# A nanobody against a PIN-family protein, mutation by mutation

The starting design is a nanobody that rests its CDR loops, with some framework support, against helices and loops of a putative PIN-family toxin-antitoxin toxin from the DPANN group.

Target sequence: MTKIKAVLDTNIILSSIFWRGKEHEVVKKGLEGDYVLVTSKDIVDEVVRTLRDKFRFPEDKIEELLALLKNFCEIITIKTRLKIVTEDPTDDKIIETAVDGNADFIVTGDKHLLKLKEHKGIKIMSSGEFLELIGR

Starting nanobody: QVQLVEYGGGSVQAGGYLRLSCVASGSTFNIYDVGWYRQAPGKERELVASINMFDITNYADSVKGRFTISRDNAKNTVYLQMNSLKPEDTAVYYCAAENLVGRLRTYWGQGTQVTVSS

Folding the sequences together gives this model.
Amino acid sequence: MTKIKAVLDTNIILSSIFWRGKEHEVVKKGLEGDYVLVTSKDIVDEVVRTLRDKFRFPEDKIEELLALLKNFCEIITIKTRLKIVTEDPTDDKIIETAVDGNADFIVTGDKHLLKLKEHKGIKIMSSGEFLELIGR
Amino acid sequence: QVQLVEYGGGSVQAGGYLRLSCVASGSTFNIYDVGWYRQAPGKERELVASINMFDITNYADSVKGRFTISRDNAKNTVYLQMNSLKPEDTAVYYCAAENLVGRLRTYWGQGTQVTVSS
């Protein structure tokens, strides 16, 4: 049985660090191996910049997070550049990662992405919807 | 392998305080998150407080302002300071650690009883 592949929106990764909600549970399930967490250098760089620049995390803690992501996630380099997928360039990297990473799902809280429902056979859903899907 | 042992449970009157300790041993270098959970008879186990590798803490609404989670990495110990205890806090309290050895895995202690009488 082939495991499900999912890309997580940057804010899901960030929220999982600060809050014990559905976003935390989604990330935890990926780290446990319940699905393949696919991400990209672009998404990881945005997480790192936000933690370093906005939240002033110590560099040793950022390096620990990077090691965790490298060990437990499939990290791809985006080769497909979509010029006009959404009105928000941040959303473009999520979709590009999912396309180039051959993901089955995109997990996001972004209403603009959620309205799309799917892109090229890749289903887009909330953290709650995704947890219901993988918990079955 | 991680082993967790809880200490500090007991009986107190409402308004009192207790301090629980969770002592970790074994392969403790890869602990990502440590949490305190509780389970009252007939109820599901619920998260009370947690502290992650970034020292970010989270609390259940029912204990905010009364309970404080902290840790001492030199002693591989996580504490739960419980102040202003209420009868509703009566439960078995469990420590759980998320450890990254191969894959993320959660390890549980055996639990310690906390009883708060009126």
């Amino acid at each position: 049985m082939t495991k499900i592949k999912a890309v997580l929106d940057t804010n899901i990764i960030l929220s999982s660090i600060f809050w014990r909600g559905k976003e935390h549970e989604v990330v935890k399930k990926g780290l446990e191996g319940d699905y393949v967490l696919v991400t990209s250098k672009d998404i990881v760089d945005e997480v790192v910049r936000t933690l370093r620049d906005k939240f002033r995390f110590p560099e040793d803690k950022i390096e620990e997070l990077l090691a965790l992501l490298k060990n437990f996630c499939e990290i791809i380099t985006i080769k497909t550049r979509l010029k006009i997928v959404t009105e928000d360039p941040t959303d473009d990297k999520i979709i590009e990662t999912a396309v180039d990473g051959n993901a089955d799902f995109i997990v996001t809280g972004d209403k603009h992405l959620l309205k799309l429902k799917e892109h090229k056979g890749i289903k887009i859903m909330s953290s709650g919807e995704f947890l219901e899907l993988i918990g079955r | 392998q991680v082993q967790l042992v809880e200490y500090g449970g007991g009986s107190v009157q409402a308004g009192g305080y207790l301090r629980l300790s969770c002592v970790a041993s074994g392969s403790t270098f890869n602990i990502y998150d440590v949490g305190w959970y509780r389970q009252a008879p007939g109820k599901e186990r619920e998260l009370v407080a947690s502290i992650n590798m970034f020292d970010i803490t989270n609390y259940a609404d029912s204990v905010k302002g009364r309970f404080t989670i902290s840790r001492d990495n030199a002693k591989n110990t996580v504490y739960l300071q419980m102040n202003s205890l209420k009868p509703e806090d009566t439960a078995v309290y469990y420590c759980a650690a998320e450890n990254l050895v191969g894959r993320l895995r959660t390890y549980w202690g055996q639990g310690t009883q906390v009883t708060v009488s009126s």

Numbering is sequential along each chain, not an antibody scheme. The nanobody's CDR2 lies against target Ile17, Phe18, Phe57, Lys61 and Leu65, while CDR3 covers target Lys28, Leu31, Glu32, Leu68 and Phe72. Binder Asp33, Tyr37, Leu47, Ser50 and Asn58 surround target Arg20.

All structures and effects come from comparing computer-predicted interfaces, not from measurement. Each trial mutates the current lead, initially the starting design, and is compared with it.

## Trial 1

Q: Binder Phe54 in CDR2 nestles among target Ile17, Phe57, Lys61 and Leu65. What does p.Phe54Ile do?

A: It is computed to be strongly unfavorable and is dropped. No reliable pose emerges. The smaller, branched isoleucine probably cannot fill this largely hydrophobic pocket as an aromatic ring does.

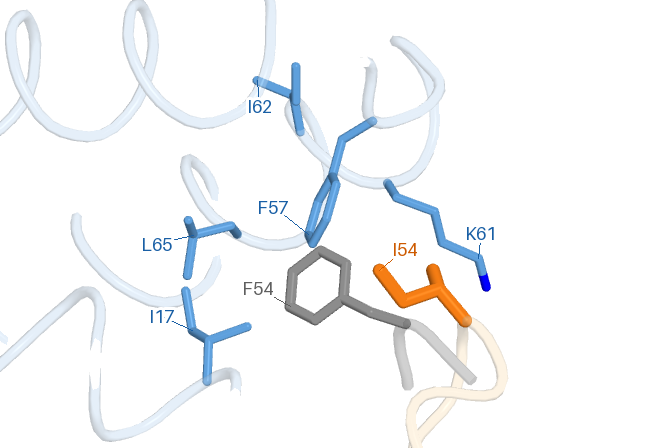
Binder p.Phe54Ile overlaid on the earlier pose near target Ile17, Phe57, Lys61 and Leu65, with the old side chain gray, the new one orange and target residues blue. The close-ups each come from a single predicted structure, whose polar contacts are dashed; the text follows the consensus of the predictions, so the two can differ.

## Trial 2

Q: In CDR3, binder Arg103 touches target Gly33, and binder Leu104 contacts target Lys28, Leu31 and Glu32, with a backbone hydrogen bond to Leu31. What follows from p.Arg103Asn with p.Leu104Phe?

A: The variant is a much better predicted binder and becomes the current lead. Asn103 only grazes target Phe72. Phe104 gives up the backbone bond but spans target Leu31, Glu32, Leu68 and Phe72. Elsewhere, binder Ser50 loses its bond to target Arg20, and binder Leu100 leaves target Leu68. Broader hydrophobic coverage may explain the gain, though this trial cannot separate the mutations.

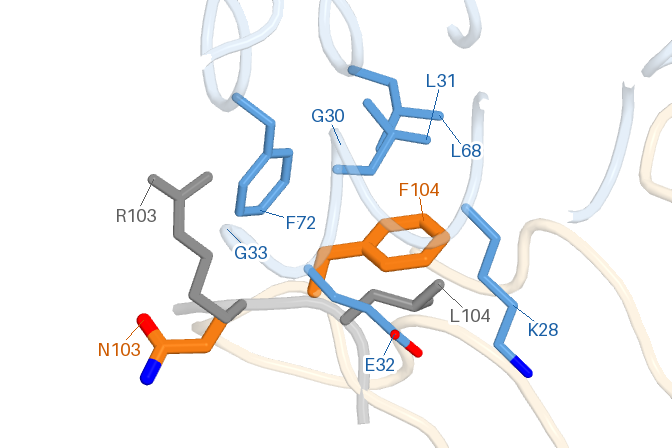
Binder p.Arg103Asn and p.Leu104Phe beside target Leu31, Glu32, Gly33, Leu68 and Phe72.

## Trial 3

Q: Binder Met53 lies along target Lys61, Glu64 and Leu65, next to Phe54 in its pocket. How does p.Met53Asp with p.Phe54Val fare?

A: The pair is expected to hurt badly, so the lead stands. The complex cannot be modelled with confidence. Valine likely underfills the pocket and aspartate may repel target Glu64; either could be responsible.

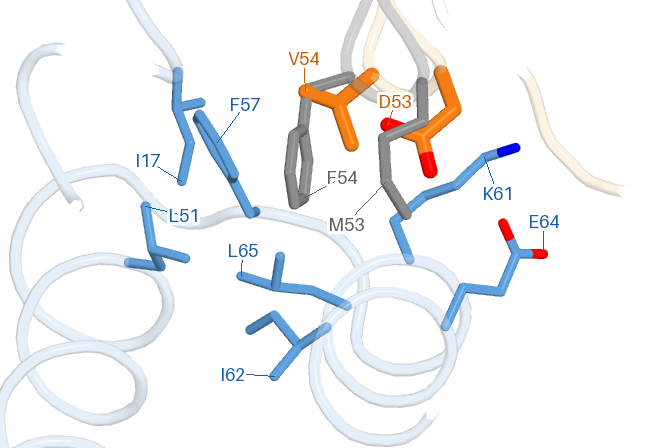
Binder p.Met53Asp and p.Phe54Val overlaid on the earlier pose near target Ile17, Phe57, Lys61, Glu64 and Leu65.

## Trial 4

Q: Binder Ile56 contacts target Ile17, Phe18 and Phe57, Asn103 brushes target Phe72, and Phe104 covers target Leu31, Glu32, Leu68 and Phe72. What about combining p.Ile56Leu, p.Asn103Asp and p.Phe104Asn?

A: A far poorer predicted binder results, with no dependable placement, and it is discarded. Putting polar asparagine on a hydrophobic patch is a plausible cause, but the other mutations may contribute.

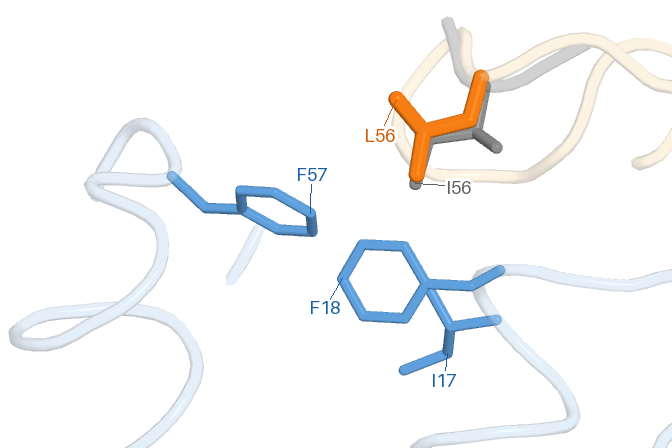
Binder p.Ile56Leu overlaid on the earlier pose near target Ile17, Phe18 and Phe57.

## Trial 5

Q: Binder Leu100 in CDR3 now has no consistent target contact. What is the effect of p.Leu100Val?

A: This mutation is computed to be favorable and joins the current lead. Val100 just reaches target Leu68. Binder Glu98 trades its salt bridge with target Lys28 for a hydrogen bond to target His24, and the backbone of binder Thr106 bonds to target Glu32. The benefit may be indirect, with the shorter side chain letting CDR3 settle differently.

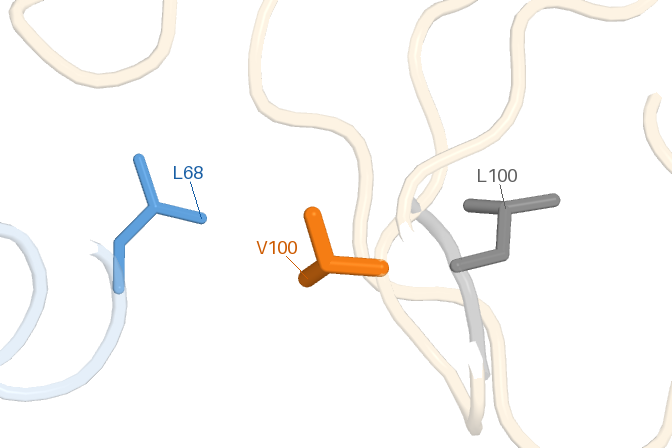
Binder p.Leu100Val beside target Leu68.

## Trial 6

Q: Binder Phe104 spans target Leu31, Glu32, Leu68 and Phe72. What happens with p.Phe104Leu?

A: The swap is expected to hurt considerably, and Phe104 stays. Leucine keeps target Leu31 and Glu32 but misses Leu68 and Phe72. Binder Tyr32 picks up target Leu31, while binder Thr106 loses its backbone bond to target Glu32. In this design, the ring's longer reach appears to matter.

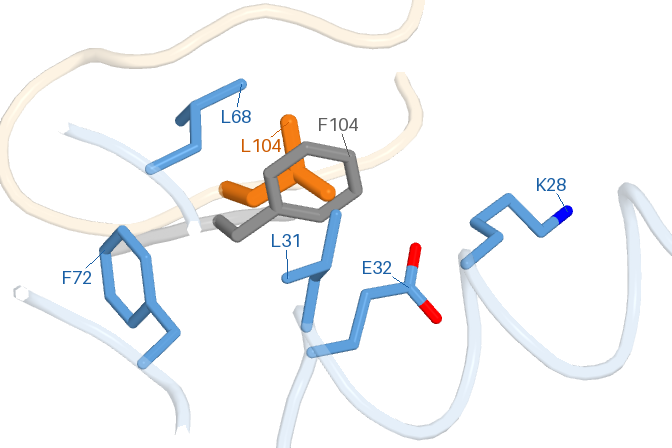
Binder p.Phe104Leu beside target Leu31, Glu32, Leu68 and Phe72.

## Trial 7

Q: Binder Phe54 still sits among target Ile17, Phe57, Lys61 and Leu65. How does p.Phe54Trp compare?

A: It is a much poorer predicted binder and is set aside. Tryptophan keeps those neighbors and hydrogen-bonds to the backbone of target Lys61, but the pose moves. Binder Ile56 loses target Phe57, and binder Phe104 loses target Leu68 and Phe72. Accommodating the larger ring seems to cost packing elsewhere.

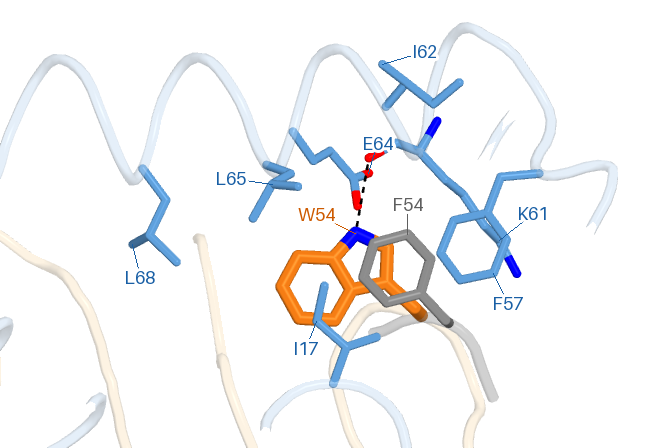
Binder p.Phe54Trp beside target Ile17, Phe57, Lys61, Leu65 and Leu68.

## Trial 8

Q: Binder Gly102 in CDR3 only skims target Phe72. What comes of p.Gly102Ile?

A: The change is computed to be highly unfavorable, leaving the lead unchanged. No convincing pose is found. So faint a contact explains little; the loop may need a backbone shape that glycine adopts most easily.

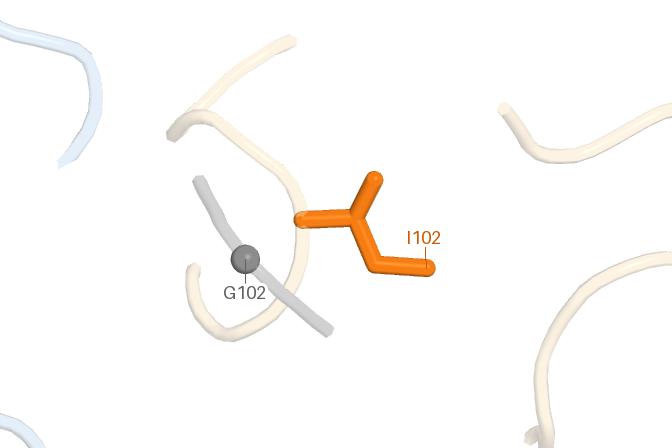
Binder p.Gly102Ile overlaid on the earlier pose, with no target residue close enough to draw.

## Trial 9

Q: Binder Tyr32 in CDR1 rests against target Leu68. What does p.Tyr32Met do?

A: It is expected to hurt substantially and is not kept. Methionine hardly reaches target Leu68. Binder Glu98 returns from target His24 to Lys28, and binder Thr106 loses its backbone bond to target Glu32. A flexible chain may support this surface less well than tyrosine's rigid, hydroxyl-bearing ring.

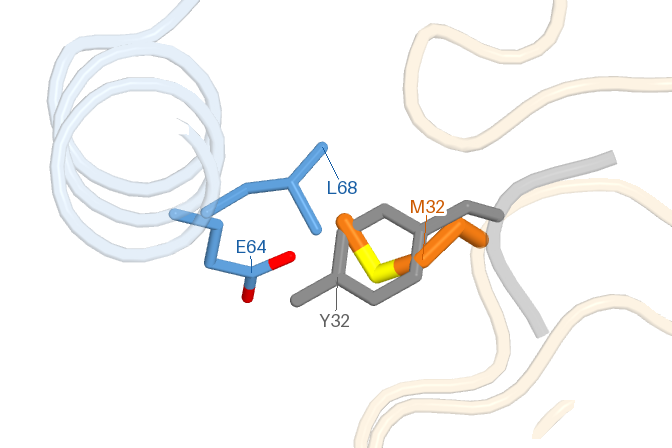
Binder p.Tyr32Met beside target Glu64 and Leu68.

## Trial 10

Q: Binder Thr106 in CDR3 hydrogen-bonds to target Glu32 through its backbone and side chain. How does p.Thr106Lys fare?

A: The variant is a far poorer predicted binder, and threonine stays. Its placement is uncertain. Although lysine could in principle pair with glutamate, the short hydroxyl-bearing side chain may fit the local geometry better.

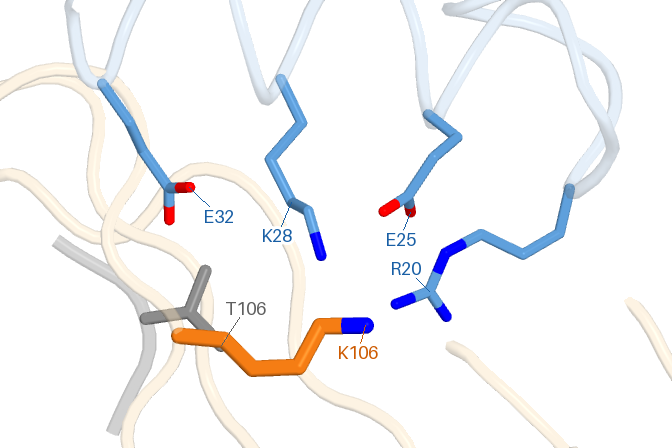
Binder p.Thr106Lys overlaid on the earlier pose near target Arg20, Glu25, Lys28 and Glu32.

## Trial 11

Q: Binder Phe54 fills the pocket by target Ile17 and Phe57, and Thr106 bonds to target Glu32. What follows from p.Phe54Trp with p.Thr106Tyr?

A: Together they are computed to be very unfavorable, and neither is adopted. No trustworthy pose results. Trp54 alone is already costly in this lead, so the share due to Tyr106 is unknown.

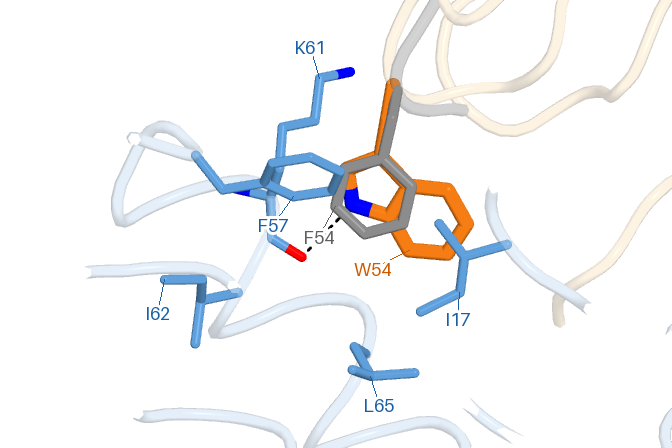
Binder p.Phe54Trp beside target Ile17, Phe57, Lys61 and Leu65.

## Trial 12

Q: Binder Phe29 in CDR1 has no lasting target contact, Phe54 occupies its pocket, and Phe104 covers target Leu31, Glu32, Leu68 and Phe72. What about combining p.Phe29Ser, p.Phe54Trp and p.Phe104Leu?

A: The combination is expected to help and becomes the current lead. Ser29 also stays clear of the target. Trp54 keeps the pocket contacts, extends to target Leu68 and hydrogen-bonds with target Lys61. Leu104 regains target Lys28 and the backbone bond to target Leu31. Binder Asp55 and Glu98 form salt bridges with target Lys61 and Lys28, respectively, although the Glu98 bond to target His24 and the Thr106 backbone bond to target Glu32 disappear.

Trp54 and Leu104 are each computed to be unfavorable alone. Perhaps leucine suits the pose that tryptophan imposes, or Ser29 reshapes CDR1 to allow it. No variant distinguishes these explanations.

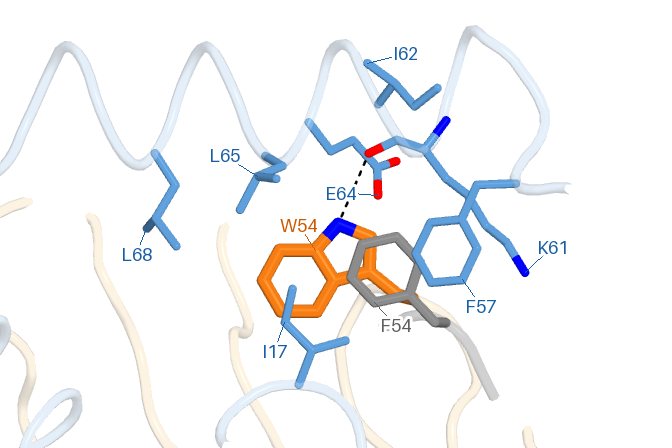
Binder p.Phe54Trp beside target Ile17, Phe57, Lys61, Leu65 and Leu68.

## Trial 13

Q: Binder Tyr32 now contacts both target Leu31 and Leu68. What is the effect of p.Tyr32Phe?

A: Removing the hydroxyl gives a much poorer predicted binder, so tyrosine remains. Phenylalanine keeps the same partners, and binder Asn58 gains contact with target Trp19. The contacts do not explain the decline.

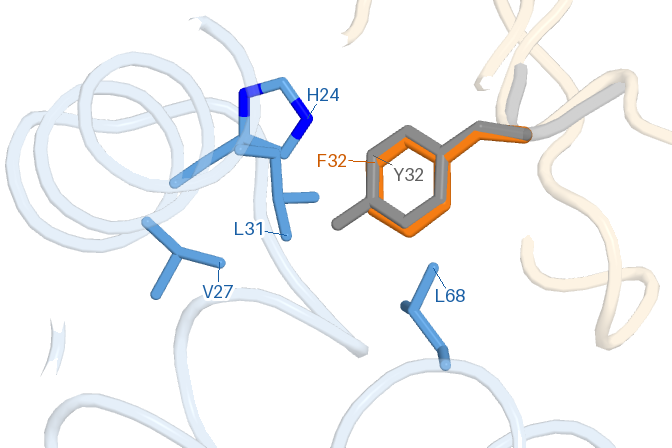
Binder p.Tyr32Phe beside target His24, Val27, Leu31 and Leu68.

## Trial 14

Q: Binder Asp33 and Asp55 form salt bridges with target Arg20 and Lys61, respectively, and Leu104 lies against target Lys28, Leu31 and Glu32. How do p.Asp33Phe, p.Asp55Ser and p.Leu104Val fare together?

A: They are expected to hurt severely and are dropped. The nanobody finds no credible pose. Lost charge pairing and a shorter side chain at 104 are plausible causes that cannot be separated here.

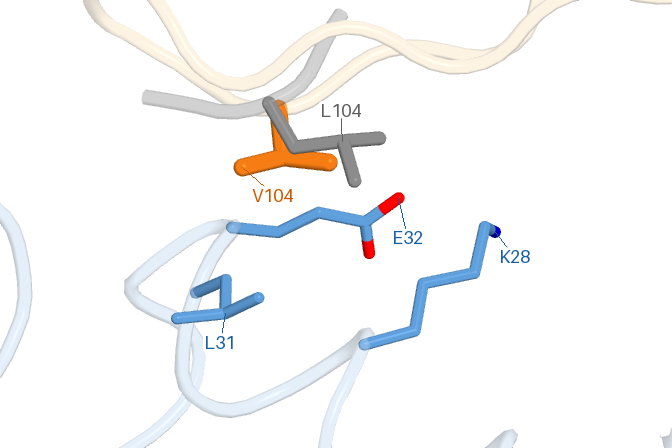
Binder p.Leu104Val beside target Lys28, Leu31 and Glu32.

## Trial 15

Q: Binder Gly102 still makes only marginal contact with target Phe72. What does p.Gly102Gln do?

A: Glutamine is computed to be strongly unfavorable, and glycine stays. The pose is unresolved. With polar and hydrophobic replacements faring alike, a backbone requirement seems likelier than a side-chain preference.

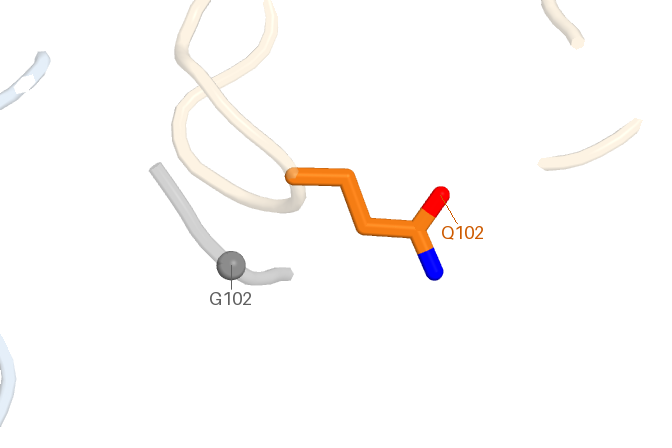
Binder p.Gly102Gln overlaid on the earlier pose, with no target residue close enough to draw.

## Trial 16

Q: Binder Asn103 now leans against target Glu32. What happens with p.Asn103Arg?

A: Predicted binding is essentially unchanged, and the current lead is retained. Arginine contacts target Glu32 and Gly33 but approaches the similarly charged target Lys3. Extra packing and repulsion may cancel.

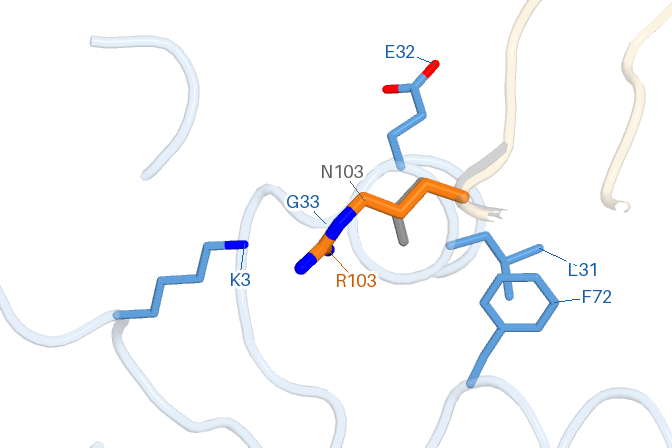
Binder p.Asn103Arg beside target Lys3, Glu32 and Gly33.

## The final design and what the target favors

The best design comes from trial 12. It is a far better predicted binder than the start, has a confidently modelled interface, and carries p.Phe29Ser, p.Phe54Trp, p.Leu100Val and p.Arg103Asn.

Final nanobody: QVQLVEYGGGSVQAGGYLRLSCVASGSTSNIYDVGWYRQAPGKERELVASINMWDITNYADSVKGRFTISRDNAKNTVYLQMNSLKPEDTAVYYCAAENVVGNLRTYWGQGTQVTVSS

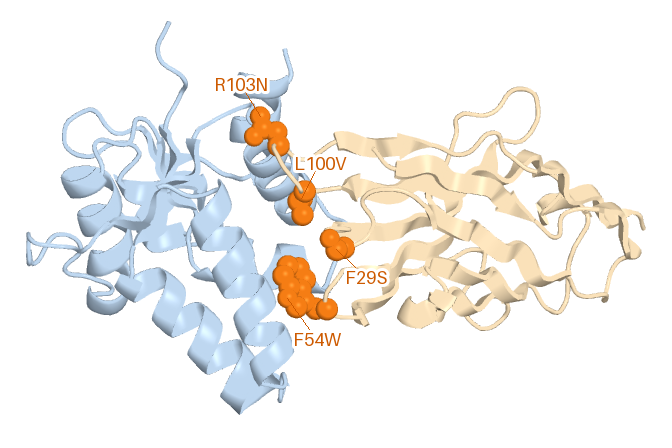
The final complex, with the target pale blue, the binder pale orange and side chains that differ from the start as orange spheres.

The predictions favor an aromatic residue at binder position 54, in the pocket of target Ile17, Phe57, Lys61 and Leu65, and a hydrophobic one at 104, against target Leu31. These choices appear linked: Phe54 works best with Phe104, while Trp54 is favored only alongside Leu104 and Ser29. Near target Leu68, they favor tyrosine at binder position 32 and valine over leucine at 100.

Around this core, binder Asp33, Asp55 and Glu98 pair with target Arg20, Lys61 and Lys28, respectively, though none is tested alone. Binder position 103 accepts asparagine or arginine. The predictions argue against small aliphatic residues at binder position 54, replacing Gly102, putting lysine in place of Thr106, and assuming that a mutation behaves the same way in every design.